# A helical minibinder against RuvC

The starting design was a 91-residue minibinder that lay with its first and third helices against RuvC, the crossover junction endodeoxyribonuclease of Flaviflexus. All structures and binding effects here were computed rather than measured, and may be mistaken.

Target sequence: MRILGVDPGLTRCGIGVVDSAGARQVSYVAVAVVRSLAETAPHRRLEIIADGIEDMIAKHKPDVVAVERMFAEDNVRSIISTAQVAGVAMLAASRAHLPLALYSPSAVKAAVTGDGRAEKKAVQLMVQRILRLKELPKPPDAADALALAITHAWRGESIDRNEPAQSAQHGGSAMPTADQSMTPAQQAWAQAERTSRMSGIVAQQMRANARSGRKR

Starting binder: HDEEEEREIVLRIMIRFGAKFLFFYGKFSKEAKSGKEKELLEKFKKTFEKYMKKFEEMLEKGADVDEMFELLRDFMEFLDEMFDEILKAQQ

The two are predicted to dock like this:
Amino acid sequence: MRILGVDPGLTRCGIGVVDSAGARQVSYVAVAVVRSLAETAPHRRLEIIADGIEDMIAKHKPDVVAVERMFAEDNVRSIISTAQVAGVAMLAASRAHLPLALYSPSAVKAAVTGDGRAEKKAVQLMVQRILRLKELPKPPDAADALALAITHAWRGESIDRNEPAQSAQHGGSAMPTADQSMTPAQQAWAQAERTSRMSGIVAQQMRANARSGRKR
Amino acid sequence: HDEEEEREIVLRIMIRFGAKFLFFYGKFSKEAKSGKEKELLEKFKKTFEKYMKKFEEMLEKGADVDEMFELLRDFMEFLDEMFDEILKAQQ
């Protein structure tokens, strides 16, 4: 199964393509960052992004498009531009007759690093190691797009059967959480991370062992 | 410097997935009723302890980032298998 991930950004739109062979076997296919300048007219910026996504779909012929779902935690202007690019990505998938998957930023981070609040460097390292890349993916938007594609490879088996409920956007006042795109068991894991006090004890012990053994 | 930072990142990630195991194991322990479910709990506990021992041995040896990541990959696959087995046992 070939997955195309879109990290929606108006200035920099990341597009990552990976192949899944089942289980956790994922391999790198391609990455691109589509750039549009702030001085370009708004509708032309969206056209540039749309053309880039469509070109990557035409070139790599993915089986599914994954798009990062926006959240209302950013400033208003960033939310609007992200939503516009996400809409363009969804339309490109629909016109190509491709299934669509949506993932939250925290769901992607949790899948790849175990931490829904992971730093960019941790995501970059994991993407590099998972895909066996010789160098860290740059810019960070490229790593984020690849991480999104990896997340779908590991979490989403079928869009028709396991598609995240779009009802999260129908509620209006209810914000989607990171665990809405997950299986019940994966949601339990995400909840476990948020509430476990044992993780602090385990982390202290393992860090102490590592530092003491090497830095005496 | 990059190697030491990367080792710390992989260590933190291993700890995060380890904490996820401990929480889920505790929750499943409370909910398990059948003999099969209790056998799975014992299997998962032993397997988790084996991974923790391997990780500690790697840290003592000064294993490189690649070796640490391969152990992490194997541990993540174990967690997926554990989830699948639990879901099957609860059906």

On helix 1, I9, I13 and F17 covered a patch around target T113, L125 and M126, while F23 and F24 met the target helix bearing W189. Helix 3 added hydrophobic contacts and salt bridges to target R24, R129 and R132. Below, residues belong to the binder unless assigned to the target.

## Helix 1 and its surroundings

E4→D with I9→N appeared to leave predicted affinity far lower, and the starting design remained the baseline. E4 had paired with target R214, and I9 had rested on target A122 and L125. The mutant could not be placed reliably. A polar amide probably suited that greasy patch poorly, though the shortened acid may also have mattered.

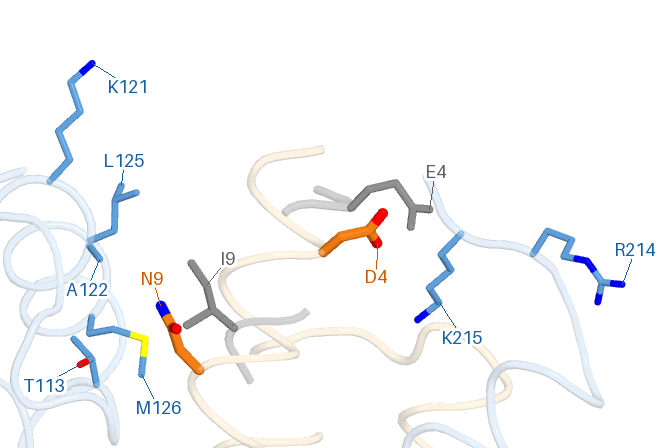
I9→N and E4→D near target A122, L125 and R214, with old side chains gray, new ones orange and target residues blue. These views use one predicted model apiece and draw its polar contacts as dashes; the text counts only contacts that most of the models share.

I15→Y with F83→M left predicted affinity about as it was, and neither was kept. The tyrosine stayed on target M206 but exchanged target V202 and A203 for R207. Methionine covered target A185 and W189 as phenylalanine had.

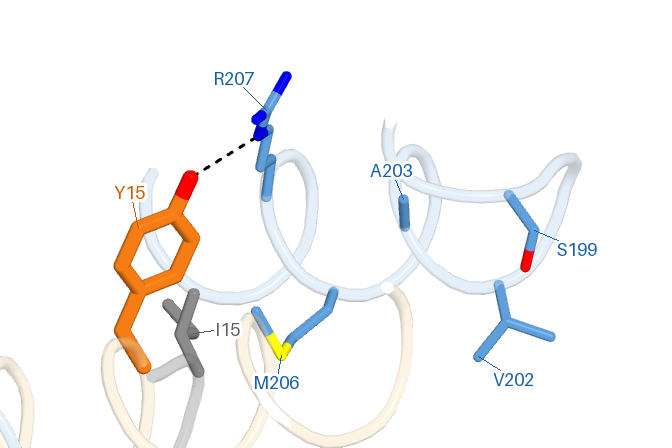
I15→Y beside target V202, A203, M206 and R207.

Introducing K20→N and L87→D raised predicted binding, giving a new baseline. K20 had formed a salt bridge to target E193, but close to the like charge of target R155. N20 instead hydrogen-bonded to the backbone of target G114 while staying against target W189, plausibly a favorable trade. D87 only grazed target T183, as L87 had target A185, and its share could not be separated.

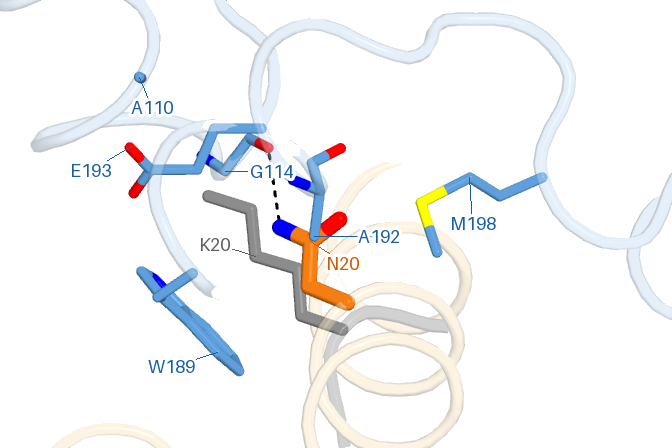
K20→N among target G114, W189, A192 and E193.

For the mutant carrying R16→N and V65→A, computed affinity declined. N16 found the backbone of target T113, but the salt bridge to target D115 was gone, and alanine scarcely reached target R129, where valine had packed. Either loss could have outweighed the new hydrogen bond.

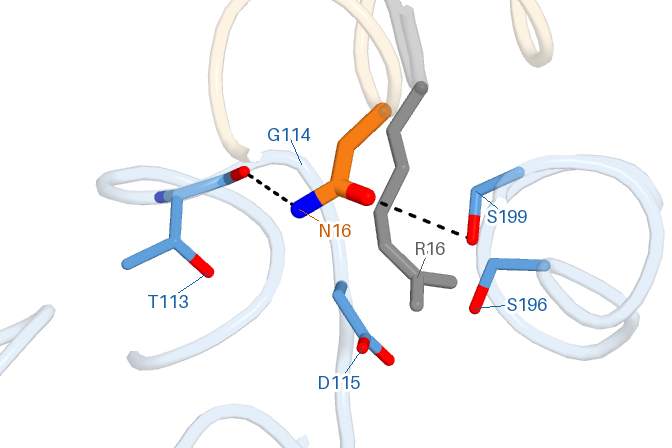
R16→N beside target T113, G114 and D115.

With A19→L and G62→E, the complex was predicted to be about as tight as the baseline, which stayed unchanged. A19 had touched target M198, whereas leucine found no consistent partner and the binder shifted. Loop position 62 remained off the interface.

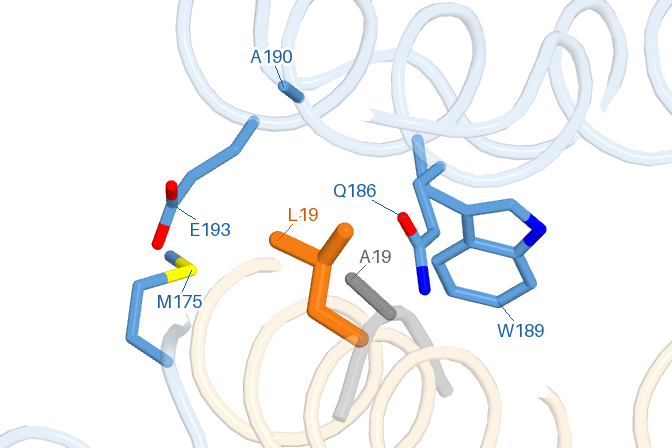
A19→L near target Q186, W189 and E193, with the old binder superposed on the new pose.

E6→R with F23→M seemed to leave modelled affinity much lower. E6 had lain on target L125 and paired with target R129, while F23 had met target Q191 and A192. No dependable arrangement emerged. Placing arginine opposite arginine was a likely problem, though the methionine could not be excluded.

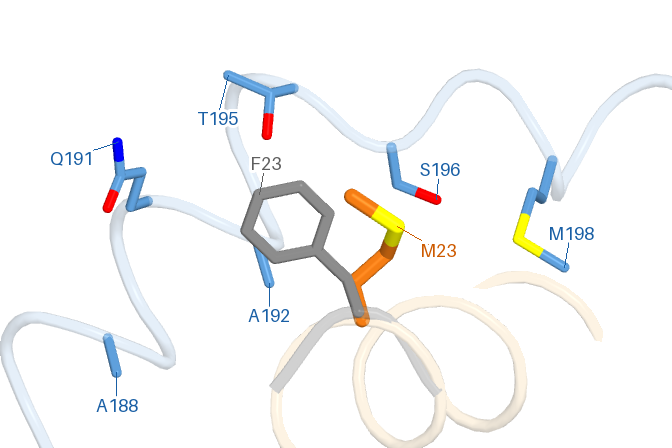
F23→M near target Q191, A192 and S196.

## The helix 3 face

R7→Y with M76→R greatly weakened predicted affinity. R7 had made no lasting contact, but M76 had lain against target R24 and W154. The mutant's placement was uncertain, so repulsion between the new R76 and target R24 was only an inference.

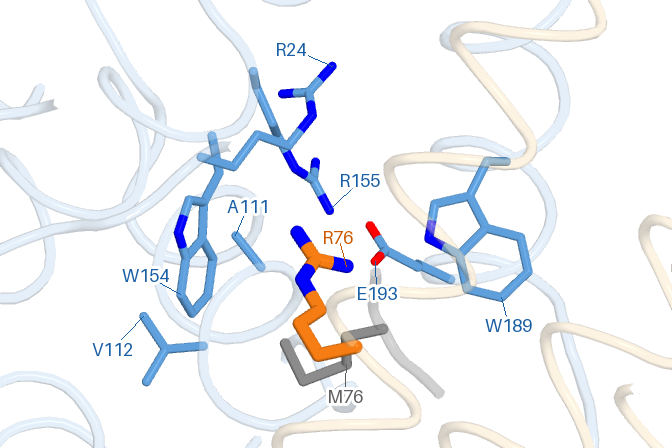
M76→R near target R24, W154 and R155.

Introducing L59→V and M76→V also lowered predicted binding sharply. V76 still met target R24 but no longer reached target W154, and E77 slipped off target R24. On helix 2, position 59 lost only a glancing contact with target M206 and A210, suggesting that methionine's length mattered more.

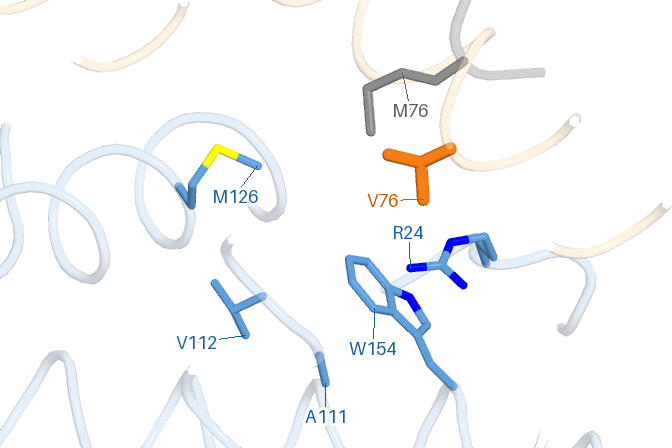
M76→V beside target R24, M126 and W154.

For R73→L with F83→M, computed affinity improved, and both joined the baseline. Leucine gave up a hydrogen bond to the backbone of target R129 but removed a positive charge beside target R132. M83 added target Q186 to its packing on target A185 and W189. The earlier pair containing F83→M had been neutral, which hinted at charge relief without isolating it.

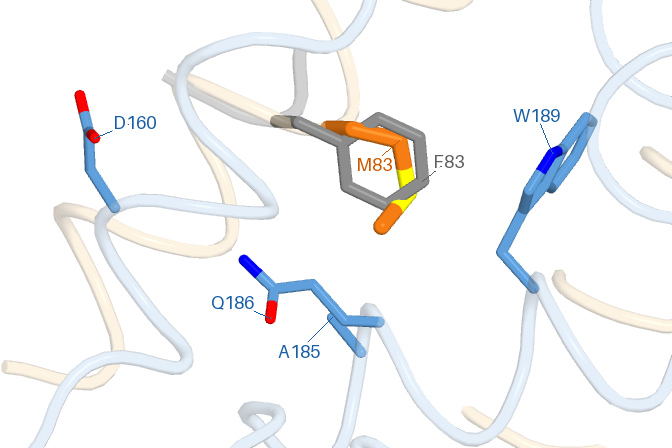
F83→M against target A185, Q186 and W189.

## Around the target's G114 loop and W189 helix

Together, E8→R, L22→I and F23→I appeared to leave predicted affinity higher, and all were carried forward. Where F23 had met target Q191 and A192, I23 lay along target A192, T195 and S196. Neither R8 nor I22 held a steady contact, so a better fit of the branched side chain at 23 was a plausible, unproven explanation.

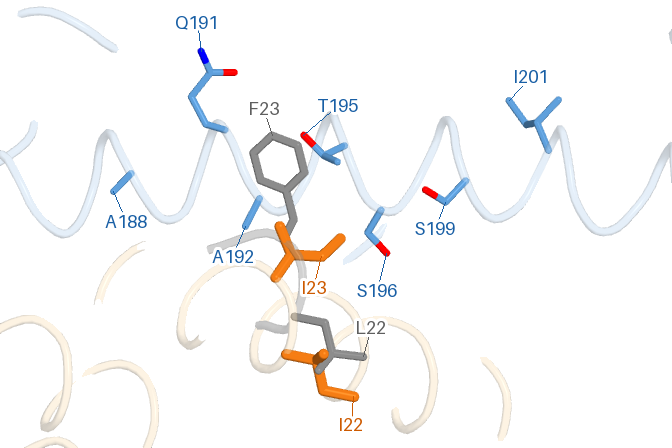
F23→I and L22→I near target A192, T195, S196 and S199.

With E5→S and N20→S, the modelled complex bound less tightly than the baseline. E5 had merely brushed target K121. S20 stayed on target W189 but lacked asparagine's hydrogen bonds to target G114 and S196, perhaps being too short. New links from R16 to target E193 and S196 apparently did not compensate.

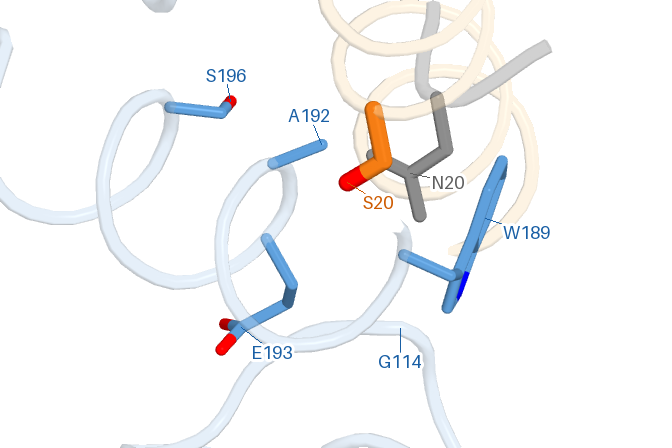
N20→S among target G114, W189, E193 and S196.

F17→S with E81→D severely weakened predicted affinity. The ring of F17 had covered target V112, T113 and G114, whereas serine hardly reached the surface. Position 81 stayed out of contact, pointing to lost hydrophobic packing at 17.

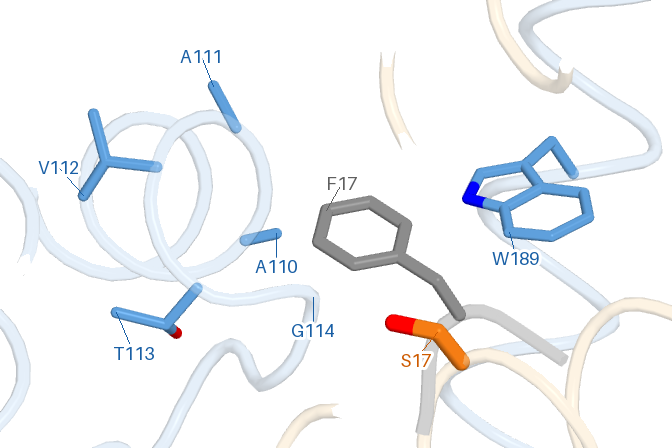
F17→S beside target V112, T113, G114 and W189.

Introducing M76→T and L79→G caused a large drop in predicted binding. M76 had spanned target M126 and W154, but threonine met only target R24. Glycine removed the contact of L79 with target W189 and may also have loosened helix 3.

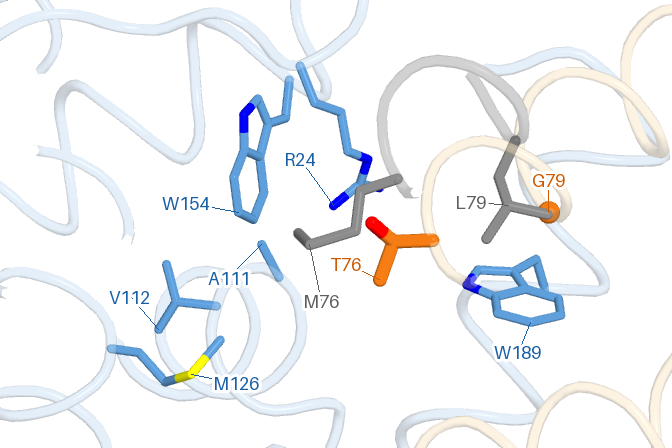
M76→T and L79→G near target R24, M126, W154 and W189.

For R16→N paired with E81→D, computed affinity declined. Position 16 again traded its salt bridge with target D115 for a backbone hydrogen bond to target T113, while D81 made no steady contact. A decline alongside two different partner mutations strengthened the case for arginine.

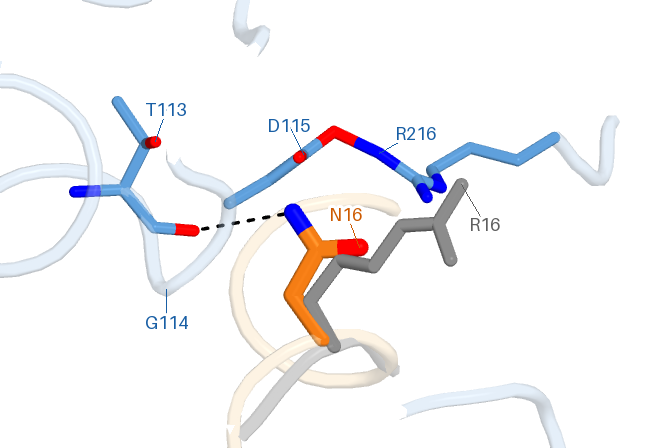
R16→N near target T113, G114 and D115, with the old binder superposed on the new pose.

The complex carrying F24→M, K27→I and A89→V was predicted to be looser than the baseline. F24 had rested on target A188 and W189; in a shifted pose, methionine met target A185 and W189. I27 only skimmed target A188, and V89 stayed clear. F21 and M82 lost target W189 while F17 gained it, so the contacts gave no single explanation.

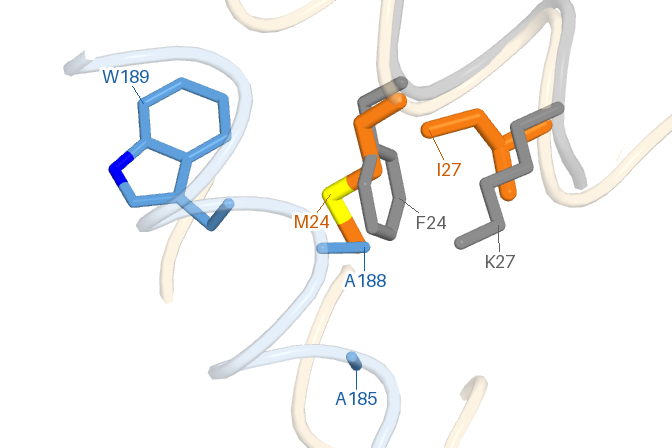
F24→M and K27→I near target A185, A188 and W189, with the old binder superposed on the new pose.

## The whole interface

The best design combined E8→R, K20→N, L22→I, F23→I, R73→L, F83→M and L87→D. It was predicted to bind far better than the start, with a confidently modelled interface.

Final binder: HDEEEERRIVLRIMIRFGANFIIFYGKFSKEAKSGKEKELLEKFKKTFEKYMKKFEEMLEKGADVDEMFELLLDFMEFLDEMMDEIDKAQQ

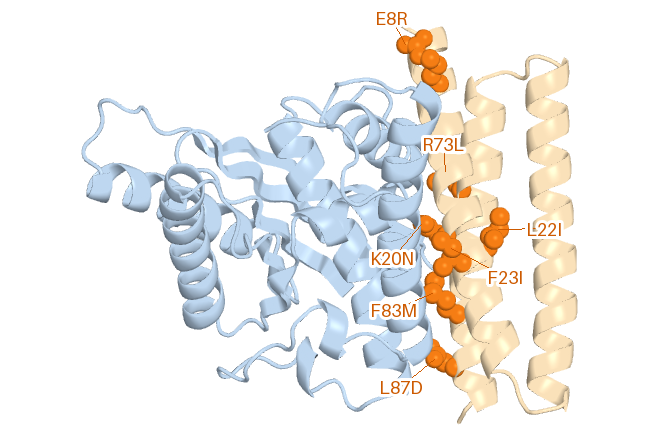
The final complex, with the target pale blue, the binder pale orange and side chains that differ from the start as orange spheres.

The predictions favored a hydrophobic center, with I9, I13, F17 and F69 covering the target surface around T113, L125 and M126, and a long, uncharged M76 reaching target W154. F21, F24, L79, M82 and M83 gathered around target W189, with a branched I23 farther along that target helix.

Among polar groups, they favored an amide at 20 for the backbone of target G114, arginine at 16 for target D115, and acids at 6, 66, 70 and 80 facing target R129, R132 and R24. Although mutations always came in groups, the results argued against positive charges near those target arginines, small or polar replacements at 9, 17, 76 and 79, and shortening the side chains of R16 or N20.